# Side-chain chemistry of a minibinder against a LuxR-family regulator

A surface that mixes charged and hydrophobic side chains poses a problem: a binder must cover the nonpolar groups without stranding the charges. The site studied here, on a LuxR-family transcriptional regulator from Cellulomonas fimi, is such a surface. All structures and changes in binding described below come from computation, not measurement.

Target sequence: MSMLETRETAGTVTEALTRRERVVLGELAEDVTLEEIATRLFVTRNTVKSQVRSVYRKIGVSTRAEAVAWAVAHGIR

Starting 70-residue minibinder: SEREREIDAIVADFRRYLHQNRRRLTLEIARAAYQRYVDIVDRRFPELPDRAFLRVRRRLARVARRALAQ

In silico complex, binder last:
């Protein structure tokens, strides 16, 4: 069994997120509400909430602070 | 660049569409049209960097908000 089969490369982490999800993640900040993000992106709050939930699941975080830190570490901001 | 000119044309077309339909324009209609034009850009320029794609989305959103404010 090749160890490469379980390895995630640095280039594939952004491919696991959809472009829409990367955009929403890039808008997250500690002082920004979901309503503000929705206004900026011209979508509903429920759409943002759904996208944020999907991002948290895909990147393996459970808090906004963790998601923001993850985005910085991966160059999504 | 050629890509920038094409994007500018897409944004201008979106603006014209919203203006031509202003008498029946609702938030729901504007959001649906906005999403169609976001999808056009996404499909036409799949290699567009994420920040550039976000800038185009913001331009389209600004156009939609202005049209709704009329």
């Amino acid at each position: 069994m090749s160890m490469l089969e379980t390895r995630e490369t640095a280039g594939t982490v952004t491919e696991a997120l959809t472009r829409r999800e990367r955009v929403v993640l890039g808008e997250l900040a500690e002082d920004v509400t979901l309503e503000e993000i929705a206004t900026r992106l011209f979508v509903t709050r429920n759409t943002v909430k759904s996208q944020v939930r999907s991002v948290y699941r895909k990147i393996g975080v459970s808090t906004r602070a963790e998601a923001v830190a993850w985005a910085v570490a991966h160059g999504i901001r | 660049s050629e890509r920038e000119r094409e994007i500018d044309a897409i944004v201008a077309d979106f603006r014209r569409y919203l203006h031509q339909n202003r008498r029946r324009l609702t938030l729901e209609i504007a959001r649906a049209a906005y999403q169609r034009y976001v999808d056009i850009v996404d499909r036409r320029f799949p290699e567009l960097p994420d920040r550039a794609f976000l800038r185009v989305r913001r331009r389209l959103a600004r156009v939609a908000r202005r049209a709704l404010a009329q």

In the starting model, binder helices 2 and 3 surround target Phe42, while binder Asp42, Asp50 and Arg58 form salt bridges with target Arg19, Arg22 and Glu27, respectively. Every swap is in the binder, and each mutant is compared with the baseline, the best design so far.

## 1. A61F + A64Y

The predicted affinity of A61F + A64Y falls far below the baseline. Both helix 3 alanines lie against target Phe42, and the mutant has no reliable docked model. Aromatic rings probably fill space that Phe42 needs, though either swap could be responsible.

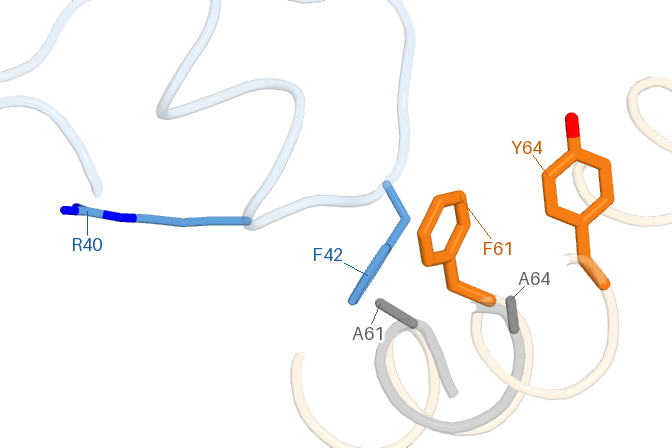
A61F + A64Y near target Arg40 and Phe42, with old side chains gray, new ones orange and target residues blue. These views use one predicted model apiece and draw its polar contacts as dashes; the text counts only contacts that most of the models share.

## 2. F53P

The F53P swap is predicted to hurt binding severely. Phe53, in helix 3, rests on target Arg19 and Val23; with proline, the binder cannot be placed confidently. Proline removes the ring and a backbone hydrogen-bond donor, so both packing and helix may suffer.

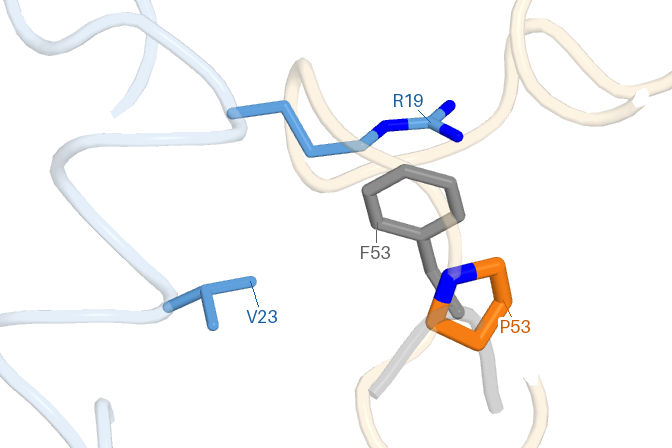
F53P, laid onto the earlier design's pose, with target Arg19 and Val23.

## 3. L48F + D50S

Against the baseline, L48F + D50S is computed to be worse. Loop residue Leu48 only grazes target Arg19, whereas Asp50 of helix 3 pairs with target Arg22. Serine cannot keep that salt bridge, but the mutant's placement is uncertain and the cause remains open.

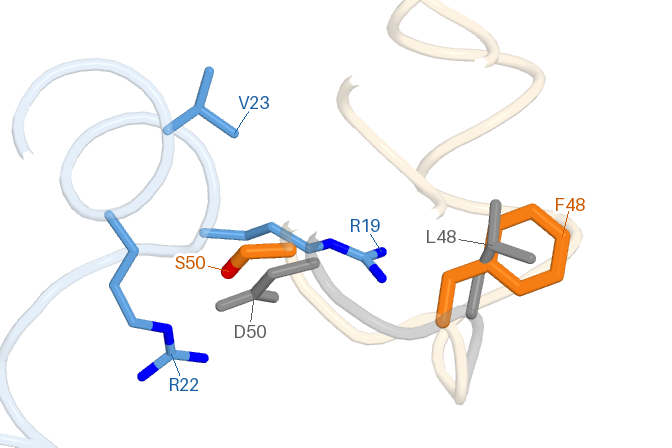
L48F + D50S with target Arg19, Arg22 and Val23.

## 4. D50N + R58L

Predicted affinity for D50N + R58L stays about level with the baseline. Asn50 gives up the salt bridge but packs against target Arg22 and Val23. In helix 3, Leu58 trades arginine's pairing with target Glu27 for contact with target Arg40. Packing may offset the lost charge pairs, and neither swap is retained.

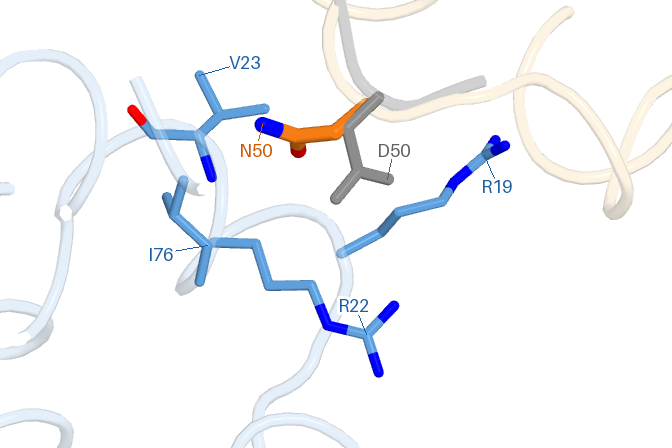
D50N with target Arg19, Arg22, Val23 and Ile76.

## 5. F53D + A61D

The F53D + A61D change is expected to hurt binding greatly, and no trustworthy complex emerges. Carboxylates replace the side chains touching target Arg19 and Val23 (Phe53) and Phe42 (Ala61). Burying charge against nonpolar groups is costly, which plausibly outweighs any attraction to Arg19.

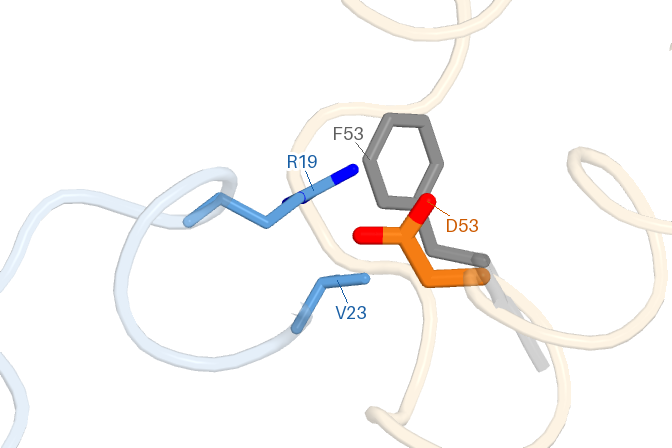
F53D, laid onto the earlier design's pose, with target Arg19 and Val23.

## 6. Q35S + R58Q

Relative to the baseline, Q35S + R58Q is predicted to bind better, and it becomes the new baseline. In helix 2, Gln35 has no stable partner, but Ser35 hydrogen-bonds to target Arg20, including through backbone. Gln58 abandons the Glu27 salt bridge, and binder Arg31 gains contact with target Val43. The shorter serine may let Arg20 approach, although the swaps are not separated.

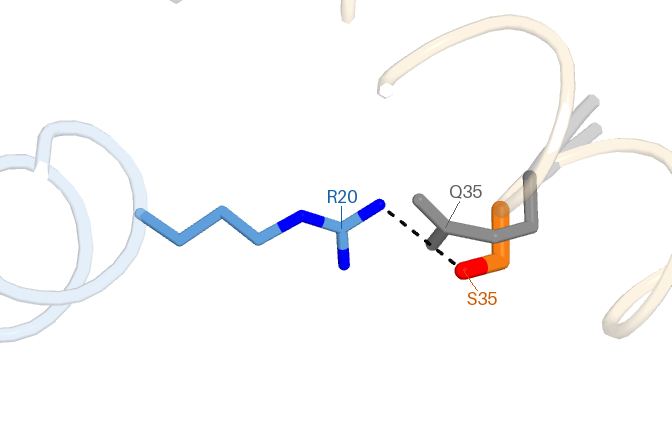
Q35S with target Arg20.

## 7. L48A + R57Y

Modelled affinity declines from the baseline with L48A + R57Y. Ala48 loses leucine's backbone hydrogen bond to target Arg19. In helix 3, Arg57 sits near the like-charged target Arg20 but packs against target Leu41 and bonds to its backbone; Tyr57 instead meets Arg19 and Val23. Binder Arg31 and Phe53 lose their Val43 and Val23 contacts, suggesting a shifted fit.

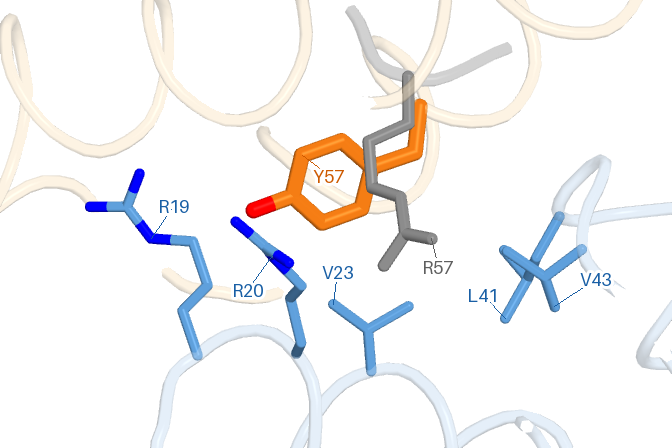
R57Y with target Arg19, Arg20, Val23, Leu41 and Val43.

## 8. R31F + F53L

The R31F + F53L change is predicted to weaken binding sharply, leaving no dependable binding geometry. Arg31, in helix 2, lies along target Phe42, Val43 and Thr44, a path a rigid ring may be unable to follow. Leucine also offers less surface than Phe53 to target Arg19 and Val23.

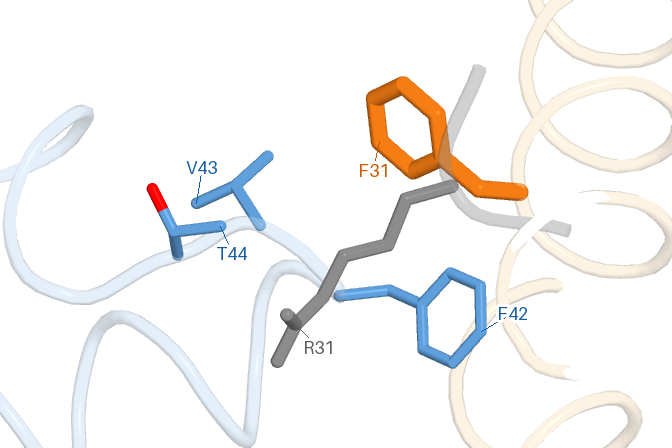
R31F with target Phe42, Val43 and Thr44.

## 9. V38L + L54P

Compared with the baseline, V38L + L54P is computed to be far worse, and its docking is unresolved. Val38, in helix 2, contacts target Arg20, while Leu54 only brushes target Val23, Glu27 and Leu41. Proline probably distorts helix 3, though the larger Leu38 could also crowd Arg20.

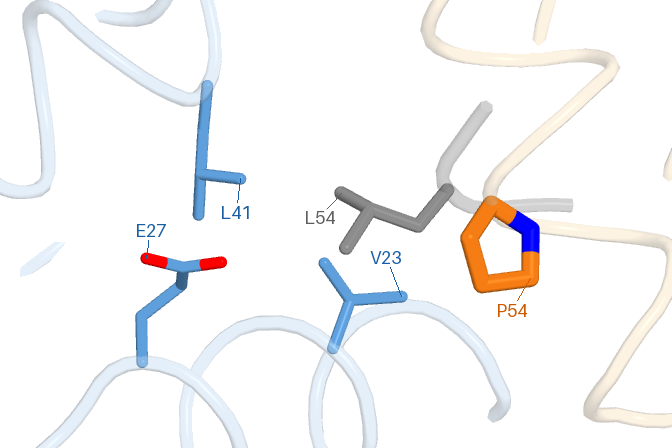
L54P with target Val23, Glu27 and Leu41.

## 10. P49S + Q58L

Predicted affinity improves with P49S + Q58L, and both swaps carry forward. Loop position 49 has no persistent target contact as either residue. Leu58, unlike glutamine, packs against target Arg40, whose long aliphatic stem can suit a nonpolar partner. Binder Arg57 meanwhile loses its bond to target Leu41. The new packing is the visible gain, but a loop effect cannot be excluded.

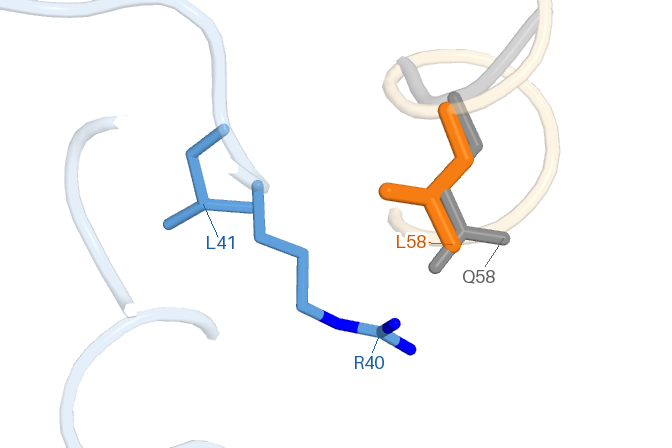
Q58L with target Arg40 and Leu41.

## 11. R57M

The R57M swap is predicted to help binding, and it joins the baseline. Arg57 now offers little but a positive charge near target Arg20. Methionine removes that charge and settles on target Val23, as does binder Leu54. Since tyrosine also removes the charge, yet fares worse alongside L48A, methionine's flexible shape may matter too.

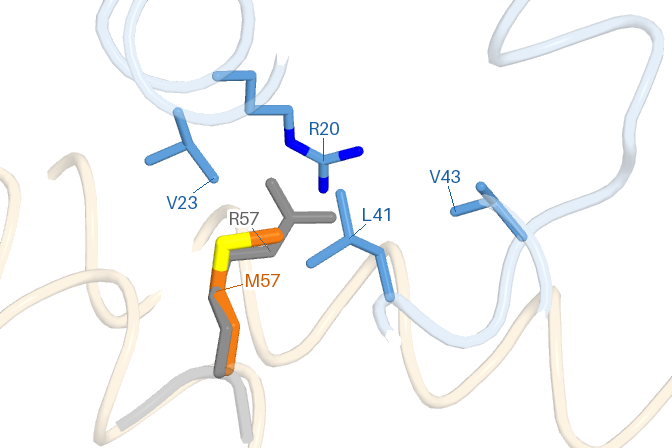
R57M with target Arg20, Val23, Leu41 and Val43.

## 12. A30H + L54H

Set against the baseline, A30H + L54H is modelled as worse. His54 keeps leucine's contact with target Val23 and adds a hydrogen bond to target Glu27, while binder Phe53 regains Val23. His30, in helix 2, touches target Phe42 as alanine does, but binder Ala61 no longer reaches it. The larger residue may displace Phe42.

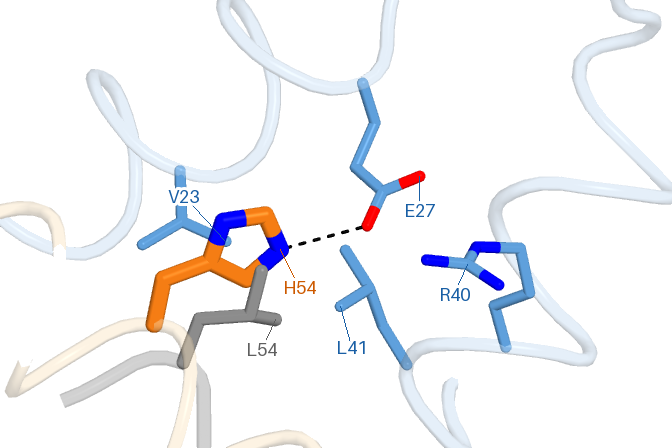
L54H with target Val23, Glu27, Arg40 and Leu41.

## 13. D50R + R65L

Computed affinity drops far below the baseline with D50R + R65L. Arg50 contacts target Arg22, Val23 and Arg77, bonding to the Arg77 backbone, but replaces a salt bridge with like charges. In helix 3, Leu65 still touches target Phe42 but cannot reproduce arginine's hydrogen bonds to the backbone of target Thr39 and Arg40. Binder Arg31 also loses target Val43. Either swap could account for the decline.

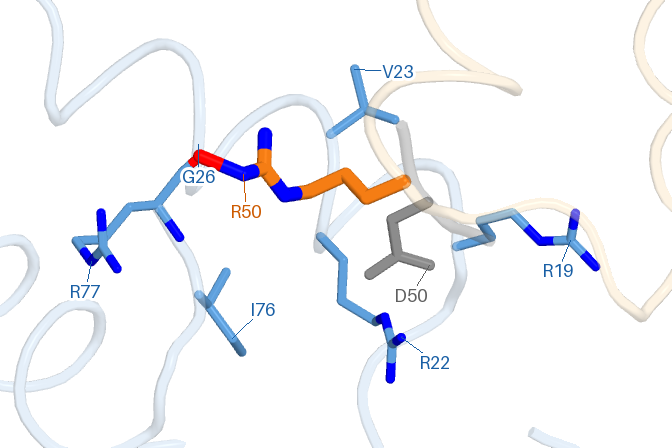
D50R with target Arg19, Arg22, Val23, Gly26, Ile76 and Arg77.

## 14. V38Y + L58E

The V38Y + L58E change is expected to hurt binding badly. Tyr38 extends valine's contact with target Arg20 to Arg19 and bonds to the Arg20 backbone. Glu58 gives up packing on target Arg40 and sits near the like-charged target Glu27. Binder Asp50 and Phe53 gain contacts, but Leu54 and Met57 leave target Val23, and Asp42 loses its backbone bond to Arg19. Repulsion and crowding may both contribute.

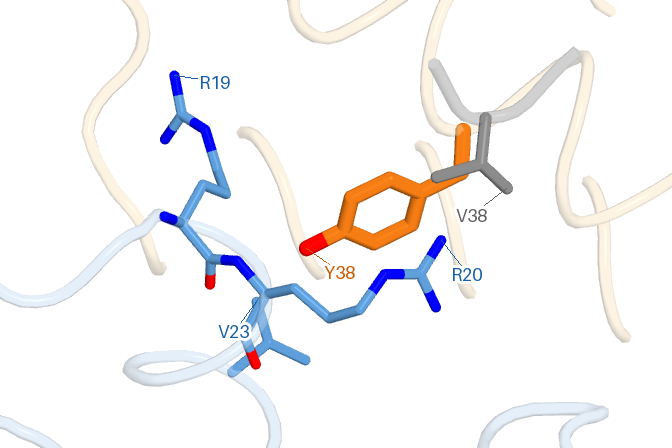
V38Y with target Arg19, Arg20 and Val23.

## 15. D50L + A64R

Relative to the baseline, D50L + A64R is predicted to be much worse, with no credible bound arrangement. Leucine forfeits the salt bridge to target Arg22, and arginine puts bulk and charge where alanine meets target Phe42. Because the D50N mutant tolerates losing that bridge, crowding at Phe42 is a reasonable suspect.

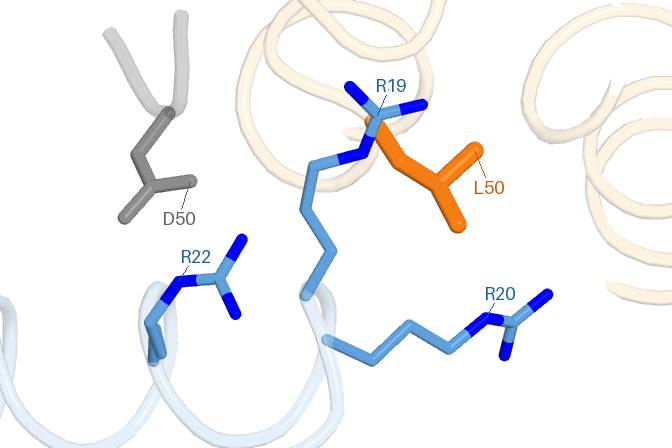
D50L, laid onto the earlier design's pose, with target Arg19, Arg20 and Arg22.

## 16. F53Y + L58I

Predicted affinity declines from the baseline with F53Y + L58I. Tyr53 keeps phenylalanine's contact with target Arg19 and adds Arg20 and Val23, while Ile58 meets target Arg40 as leucine does. These contacts do not explain the loss.

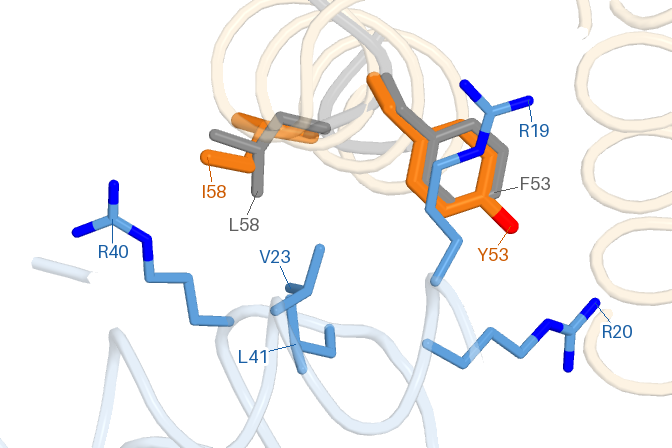
F53Y + L58I with target Arg19, Arg20, Val23, Leu41 and Arg40.

## The resulting design

The best design is mutant 11, which carries Q35S + P49S + R57M + R58L. It has a confidently modelled interface and is predicted to bind far better than the starting design.

Final sequence: SEREREIDAIVADFRRYLHQNRRRLTLEIARAAYSRYVDIVDRRFPELSDRAFLRVMLRLARVARRALAQ

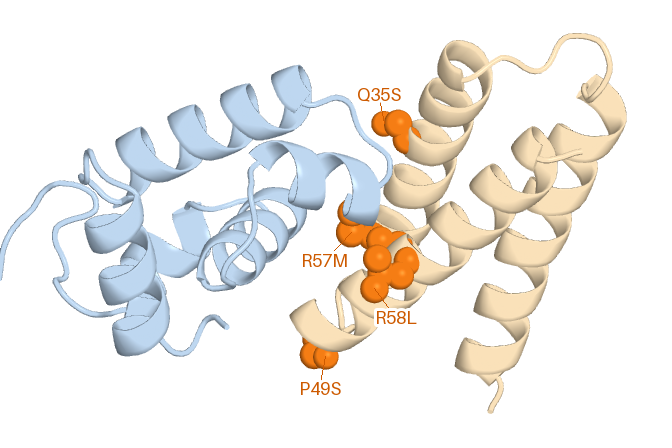
The final complex, with the target pale blue, the binder pale orange and side chains that differ from the start as orange spheres.

## What the target asks of a binder

The predictions favor a close enclosure of target Phe42 by binder Leu27, Arg31, Tyr34, Arg65 and Leu68, with small alanines at 30, 61 and 64. Tyr34 and Arg65 also hydrogen-bond to the neighboring target backbone.

Around the target's arginines, they favor polar partners combined with nonpolar packing. Binder Ser35, Val38 and Asp39 meet Arg20; Asp42, Phe53 and the loop backbone meet Arg19; and Asp50 pairs with Arg22. Further along helix 3, hydrophobic side chains are preferred, with Leu54 and Met57 on target Val23 and Leu58 on target Arg40. A salt bridge to target Glu27 appears dispensable.

The models argue against bulk or charge at the alanines beside Phe42, proline in helix 3, replacement of Phe53, and like charges facing Arg20, Arg22 or Glu27. Most of these cautions rest on paired swaps, so only F53P and R57M isolate the predicted effect of a single position.